Mutating a minibinder against an NmrA-like family protein

The target was an NmrA-like family protein from Chitinophaga jiangningensis.

Target sequence: MENVLLPTSGIAGGKLYDPTPAHLKVPYIATWDIGTFAVKAFEDPAAFIGKTLDLAGDQLTASEIAAKIGNKLQKSITHVQVPITVLTEQSPLLGELFSHLNAQGYPQVDIAALKTIHPGLLSFSEWLETTQVIPV

Starting binder sequence: QPFVLGVRLTFTEEALAADDPEEVLDYIARLYGLPPELVRNDPRFREIVREAYEVMREYLRRRAAQ

Predicted complex (target, then binder):
């Protein structure tokens, strides 16, 4: 299950499958928070025109994500990196995307600045408290 | 709502003057240097755009009711 969504398909078996190297911090965001930033820009164009924002509610390694899920479920969860070659066989687009991102890394997202714009921006831990999509 | 890869948005005067929320959301398809047209038509990215679009649709509905 290699896609842009947070992967949960291995959690029942104690695994978090992800194409990202264990040390790489990856930015994540709740989809409704993306829409909220678009609304904020629509409400105050003068503050946003000419800007490029990197949006994230949290920026975490796959190991940190596995640990947080494991703590919520009271269960040992281990990150297992999916090789890019396996991902490419399933989706050439996703293989190309993650090959690029794994090599380039991700920008450090200024989440504190984003929270001044949108105080309700969800961290991963906060999202976990509200979600019902994590299998047991 | 899913938790997804972070996105890069660029805000232009044309996009923010538009009355079409999908035109504003097209910019989330510019994720990390991929062609927007390719990403926009991928079912996985379209699902992310759809979720964000629902927030915009509610905003526009409230604004029209003023």
């Amino acid at each position: 299950m290699e896609n842009v969504l947070l992967p949960t398909s291995g959690i029942a078996g104690g695994k978090l499958y992800d194409p990202t190297p264990a040390h790489l911090k990856v930015p994540y965001i709740a989809t409704w928070d993306i829409g909220t930033f678009a609304v904020k820009a629509f409400e105050d164009p003068a503050a946003f025109i000419g800007k490029t924002l990197d949006l994230a509610g949290d920026q975490l390694t796959a190991s940190e994500i596995a640990a947080k899920i494991g703590n919520k479920l009271q269960k040992s969860i281990t990150h297992v990196q999916v090789p890019i070659t396996v991902l490419t066989e399933q989706s050439p687009l996703l293989g190309e995307l993650f090959s690029h991102l794994n090599a380039q890394g991700y920008p450090q997202v200024d989440i504190a600045a984003l929270k001044t714009i949108h105080p309700g921006l969800l961290s991963f831990s906060e999202w976990l408290e509200t979600t019902q999509v994590i299998p047991v | 709502q899913p938790f997804v890869l972070g996105v890069r948005l660029t805000f232009t005067e044309e996009a923010l003057a538009a009355d079409d929320p999908e035109e504003v959301l097209d910019y989330i398809a510019r994720l990390y240097g991929l062609p927007p047209e390719l990403v926009r038509n991928d079912p996985r990215f379209r699902e992310i755009v759809r979720e964000a679009y629902e927030v915009m649709r509610e905003y526009l509905r409230r604004r029209a009711a003023q």

Every structure and binding outcome here was predicted by computer, and none was measured.

1. The candidate p.Phe3Tyr + p.Leu25Phe came out behind the starting design in the prediction. Phe3, in the binder's first strand, had nestled among target residues including Tyr28, Phe124 and Trp127, while Leu25 in helix 2 only grazed target Ala38. The candidate could not be placed reliably, so either the hydroxyl or the added bulk may have hurt.

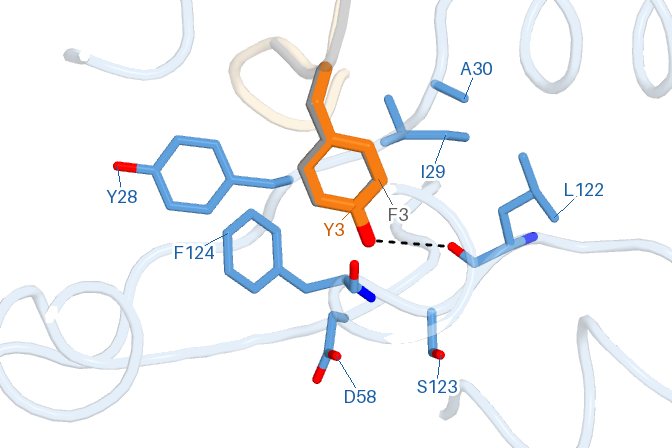
Binder p.Phe3Tyr, with the old side chain gray, the new one orange, and target residues including Tyr28 and Phe124 blue. Each close-up shows one of several predicted models, with close polar atoms joined by dashes; a bond that most other predictions lack is treated as absent in the text.

2. By the score, p.Leu34Val + p.Phe45Leu was inferior to the start. Binder loop residue Leu34 had touched target Leu97, and Phe45 in helix 3 had no lasting target contact. Both mutations removed hydrophobic bulk, perhaps loosening the packing, but no dependable complex emerged to show it.

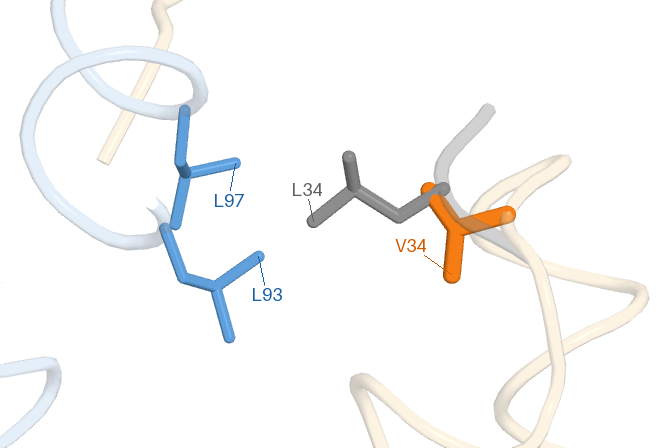
Binder p.Leu34Val, overlaid on the earlier pose, near target Leu93 and Leu97.

3. With p.Phe11Asp + p.Leu38Met, the binder fell far behind in the prediction, and its placement became uncertain. Phe11 in its second strand had lain against target Ala41, Phe48 and Leu53, and its loop residue Leu38 against target Leu93. Burying a carboxylate where the ring had been was plausibly costly.

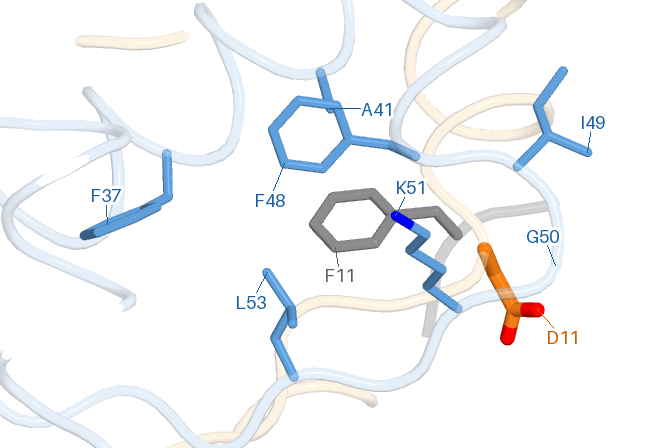
Binder p.Phe11Asp, overlaid on the earlier pose, near target Ala41, Phe48 and Leu53.

4. The pair p.Gln1Ser + p.Leu5Pro scored as inferior to the start and gave no trustworthy complex. Binder Gln1 had hydrogen-bonded to target Trp32 and Trp127, while strand residue Leu5 paired backbones with target Val4. Proline lacks an amide hydrogen and may have disrupted that strand.

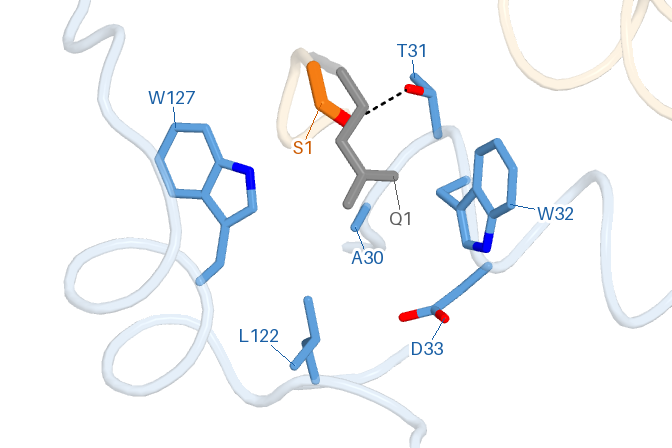
Binder p.Gln1Ser beside target Ala30, Trp32 and Trp127.

5. The prediction put p.Phe3Asn + p.Ala52Ile far behind. Asparagine replaced the binder's well-packed ring with a small polar group, and isoleucine added bulk where helix 3 met target Ile34. Lost burial and crowding were both possible, but the binding geometry was unresolved.

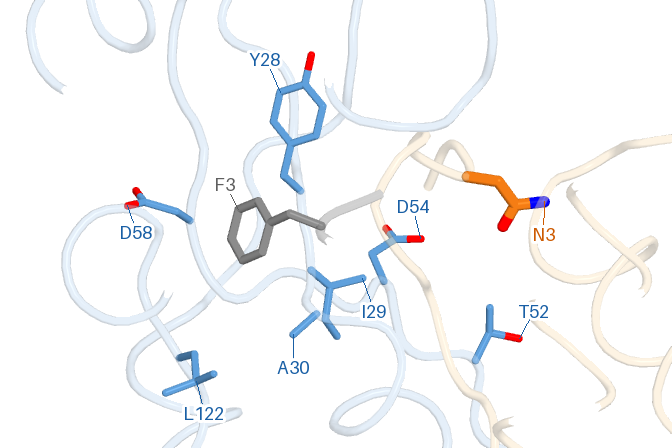
Binder p.Phe3Asn, overlaid on the earlier pose, near target Tyr28, Ile29 and Ala30.

6. The candidate p.Leu25Val + p.Tyr59Phe was far inferior by the score. Binder Tyr59, in helix 3, had rested on target Val39, Phe42 and Glu43, whereas binder Leu25 hardly reached the target. Tyrosine's hydroxyl may suit that partly polar edge, and valine is a poorer helix former, though no reliable pose supported either idea.

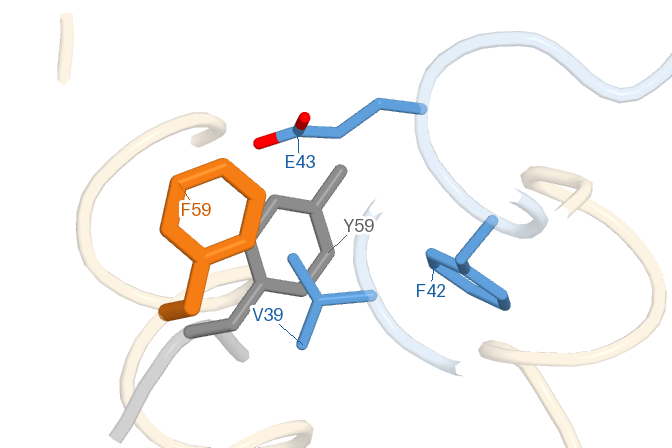
Binder p.Tyr59Phe, overlaid on the earlier pose, near target Val39, Phe42 and Glu43.

7. Next, p.Ile28Leu + p.Ala52Ser came out behind in the prediction, without a settled binding mode. Binder Ile28 in helix 2 had made no persistent target contact, so its replacement may have affected the fold. Serine brought a hydroxyl to the spot facing the target's nonpolar Ile34.

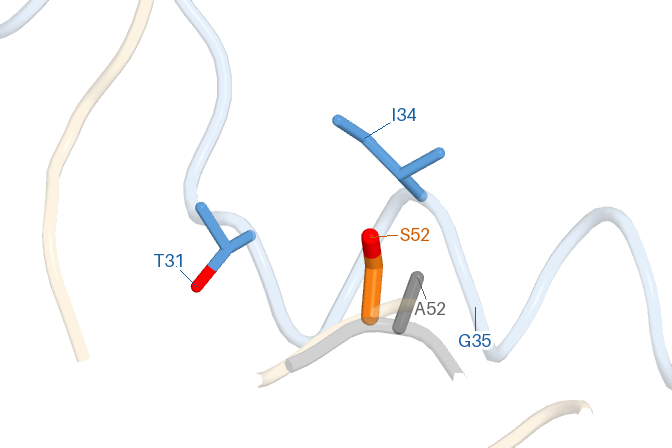
Binder p.Ala52Ser beside target Thr31, Ile34 and Gly35.

8. By the score, p.Phe3Lys + p.Val24Arg was greatly inferior to the start. One positive charge replaced the ring beside target Tyr28 and Phe124, and another entered binder helix 2 at a site without steady target contact. Both may have been hard to bury, but the modelled complex was too uncertain to tell.

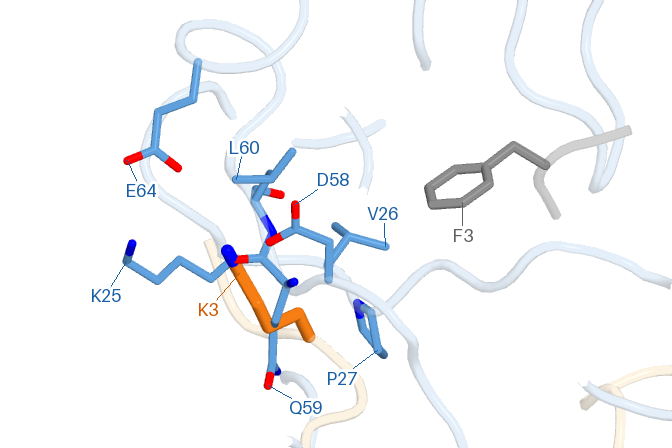
Binder p.Phe3Lys, overlaid on the earlier pose, near target Pro27, Asp58 and Glu64.

9. The combination p.Phe11Tyr + p.Leu25Asp landed behind the start in the prediction. Binder Tyr11 kept the old ring's contacts and added a hydrogen bond to the backbone of target Phe37. Binder Asp25 found no stable partner, and binder Asp42 lost target Leu93. A charge in helix 2 may have outweighed the new bond.

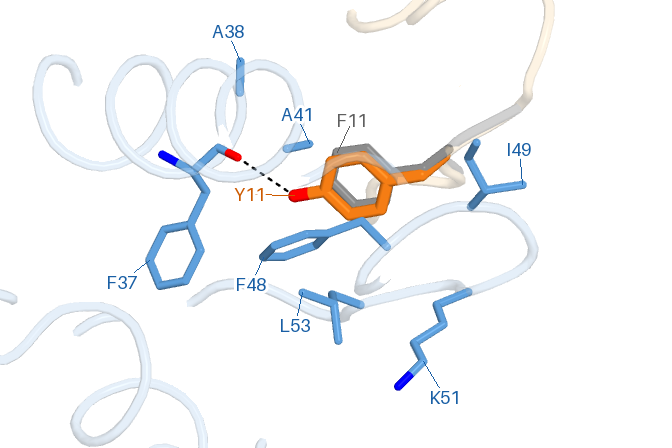
Binder p.Phe11Tyr among target Phe37, Ala41, Phe48 and Leu53.

10. The candidate p.Thr10Glu + p.Tyr53Ala came out far ahead in the prediction and became the best design so far, with both mutations carried forward. In the binder's second strand, Glu10 lay against target Thr52 without threonine's hydrogen bond. Position 53 in helix 3 had no steady target contact before or after. Binder Leu16 gained target Phe42, but other contacts disappeared, so the interface did not readily explain the gain.

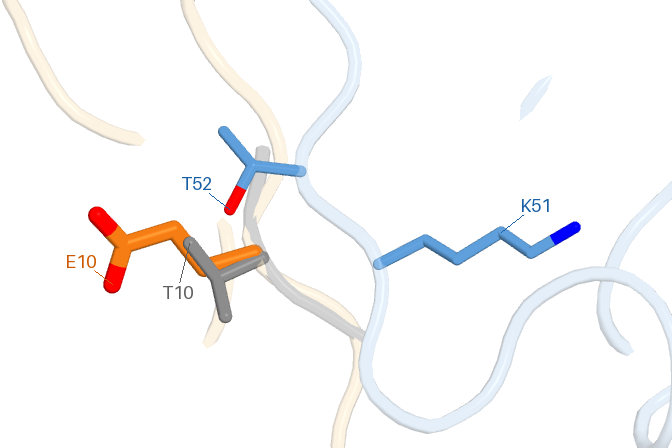
Binder p.Thr10Glu beside target Lys51 and Thr52.

11. Adding p.Val4Leu + p.Arg8Pro gave a candidate far inferior by the score, with no credible placement. Binder Val4 had touched target Leu5 and Thr31 and paired backbones with Ile29, while binder Arg8 formed a salt bridge with target Asp54. Proline removed that charge and probably distorted the second strand, and leucine may have crowded the first.

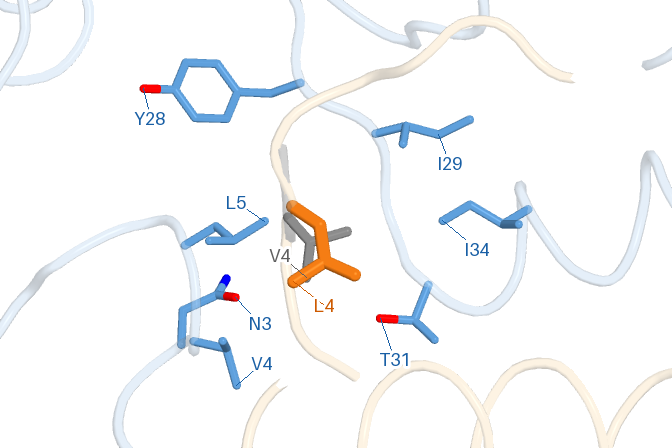
Binder p.Val4Leu among target Leu5, Ile29 and Thr31.

12. In the prediction, p.Gln1Pro + p.Leu5Ala finished about level with the best design so far and was not kept. Binder Pro1 retained contact with target Trp32 and the backbone bond to Trp127. Binder Ala5 lost leucine's contact with target Tyr106 but still paired with target Val4, suggesting that the backbone mattered most here.

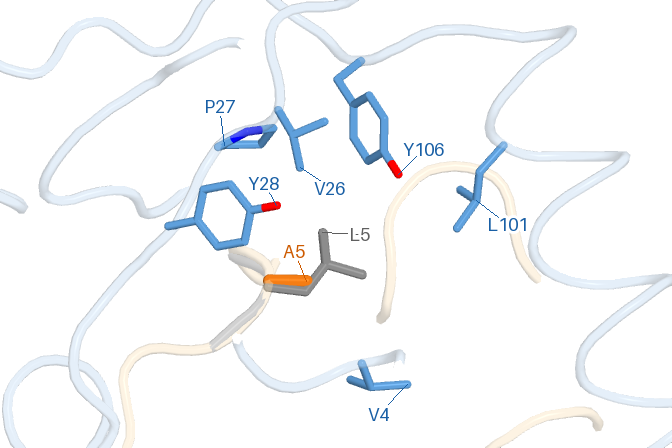
Binder p.Leu5Ala near target Val4 and Tyr106.

13. The pair p.Glu51Gly + p.Val55Pro was superior by the score, and both mutations joined the best design so far. In binder helix 3, Gly51 gave up glutamate's contact with target Thr31 and hydrogen bond to Trp32, while Pro55 kept valine's contacts with target Trp32 and Gly35. Binder Phe45 and Ile48 gained target Val4, and the backbone of binder Tyr32 bonded to target Gln104. Glycine and proline usually destabilize helices, but here they may have let this one settle differently.

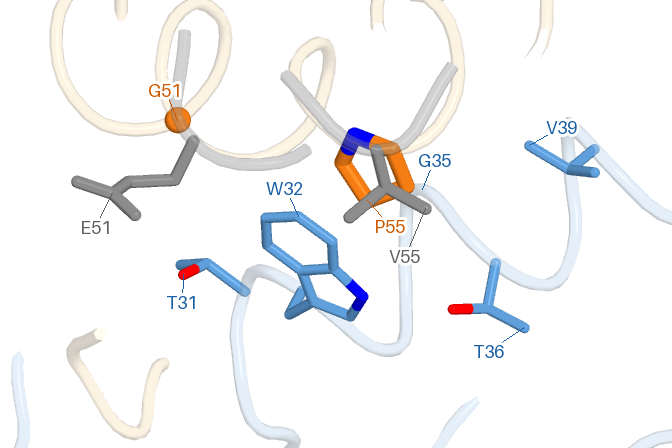
Binder p.Glu51Gly + p.Val55Pro beside target Thr31, Trp32 and Gly35.

14. With p.Leu34Val + p.Glu47Ala, the score was essentially unchanged, and neither mutation was retained. Binder Val34 still reached target Leu97 and Leu101 but lost His100, while binder Leu38 gained target Glu96 and Leu97, perhaps compensating. Position 47 in helix 3 had no steady target contact either way. This tolerance hinted that p.Phe45Leu had hurt candidate 2, although the background differed.

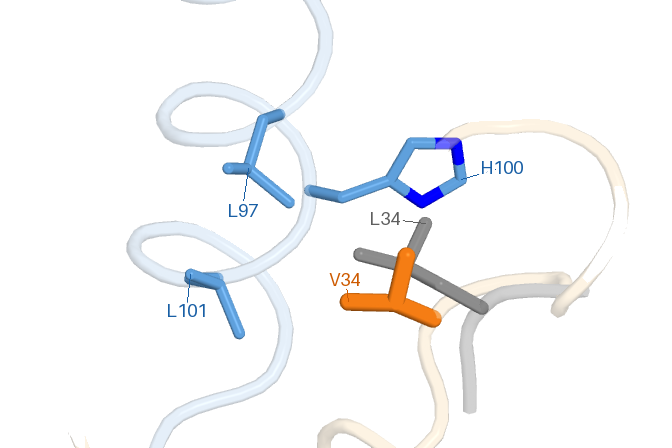
Binder p.Leu34Val beside target Leu97, His100 and Leu101.

15. The candidate p.Gln1Ile + p.Pro55Tyr came out far behind in the prediction. Binder Ile1 lost glutamine's hydrogen bond to the backbone of target Trp32, and binder Tyr55 added target Thr36 to proline's contacts. Candidate 12 had tolerated losing the same bond, so a bulky ring displacing helix 3 seemed the likelier cause.

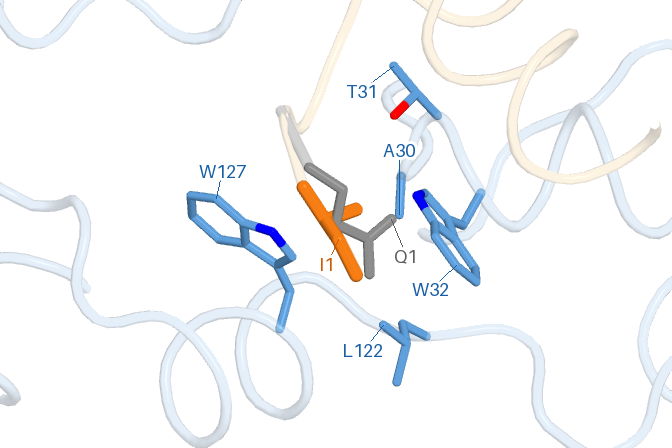
Binder p.Gln1Ile beside target Trp32 and Trp127.

16. By the score, p.Glu13Asn + p.Val24His was far inferior to the best design so far. Asn13 in binder helix 1 still touched target Ile49. Binder Val24 had by now come to rest on target Phe42, a contact that histidine lost. As with arginine earlier, a larger polar side chain may have fitted poorly there.

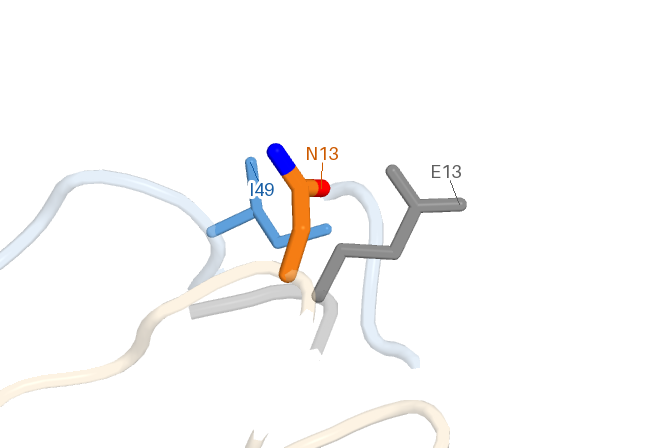
Binder p.Glu13Asn beside target Ile49.

17. The prediction placed p.Phe3Tyr + p.Ala52Val far behind. Binder Tyr3 kept the ring's contacts and added hydrogen bonds to the target backbone at Asp58, Leu122 and Phe124. Binder Val52 reached target Thr31 as well as Ile34, but binder Tyr32 lost target Pro27 and Gln104. The extra bulk may have shifted the binder enough to outweigh the new bonds.

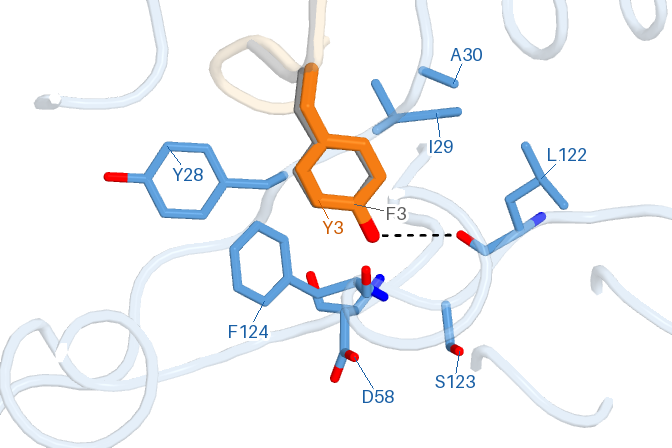
Binder p.Phe3Tyr among target Tyr28, Asp58, Leu122 and Phe124.

18. The combination p.Phe11Trp + p.Leu38Lys was inferior by the score. Binder Trp11 gained target Ala38 but lost Leu53, suggesting that the larger ring sat differently. Binder Lys38 traded hydrophobic contact with target Leu93 for a salt bridge to Glu96, which may have been worth little if exposed to water.

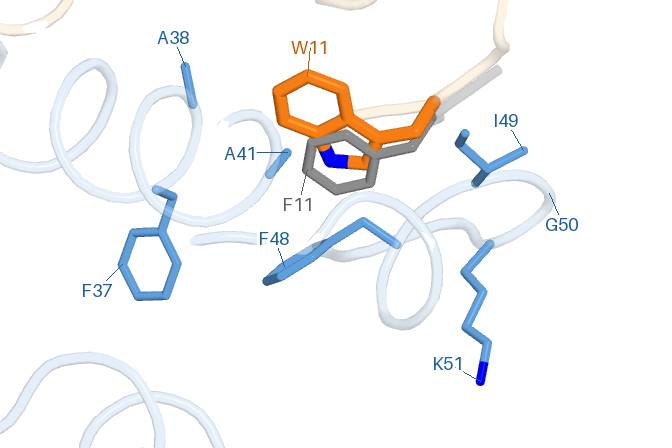
Binder p.Phe11Trp among target Ala38, Ala41 and Phe48.

19. With p.Glu10Tyr + p.Leu38Tyr, the candidate came out far behind in the prediction. Binder Glu10 had only brushed target Lys51 and Thr52, whereas tyrosine leaned on Gly50 and Lys51. Binder Tyr38 still met target Leu93, but binder Asp42 lost that residue and binder Arg44 lost its hydrogen bond to target Ser91. The larger ring may have disturbed this loop.

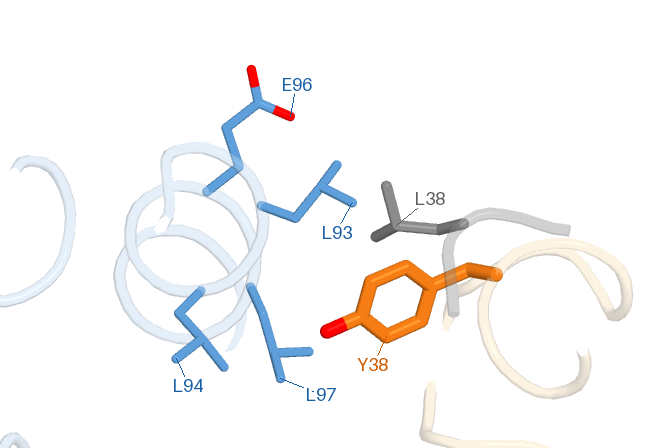
Binder p.Leu38Tyr near target Leu93, Leu94, Glu96 and Leu97.

The best design overall was candidate 13, carrying p.Thr10Glu + p.Glu51Gly + p.Tyr53Ala + p.Val55Pro. It came out far ahead of the start in the prediction, with a confidently modelled interface.

Final binder sequence: QPFVLGVRLEFTEEALAADDPEEVLDYIARLYGLPPELVRNDPRFREIVRGAAEPMREYLRRRAAQ

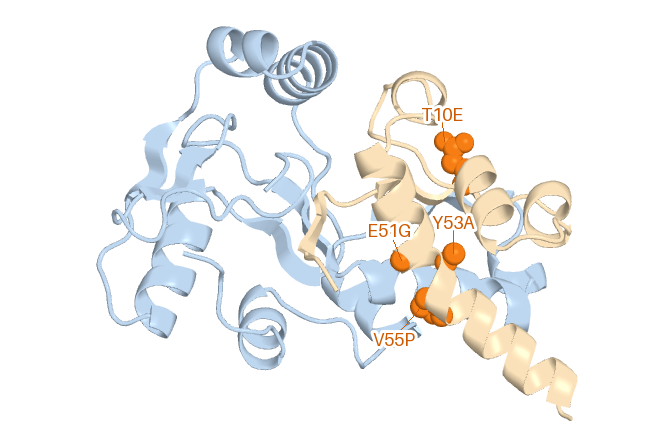
The whole final complex, with the target pale blue, the binder pale orange, and side chains that differ from the start as orange spheres.

The predictions favored a binder whose two strands paired with the target backbone and carried phenylalanine at positions 3 and 11, the first against target Tyr28, Phe124 and Trp127, the second against target Ala41, Phe48 and Leu53. Binder Arg8 supplied a positive charge for target Asp54. Around these, the favored design kept aliphatic side chains at binder positions 24, 34 and 38, facing target Phe42, Leu97 and Leu93 respectively. Its third helix placed a small Ala52 on target Ile34, a compact Pro55 on target Trp32 and Gly35, and Met56 and Tyr59 on target Val39 and Phe42.

Because mutations came in pairs, individual preferences remained inferences: binder Glu10 was favored together with Ala53, and Gly51 with Pro55. The predictions disfavored candidates with proline in the strands, charged or polar replacements at the hydrophobic sites, or extra bulk at binder positions 3, 11, 38, 52 and 55, even when new hydrogen bonds or a salt bridge formed.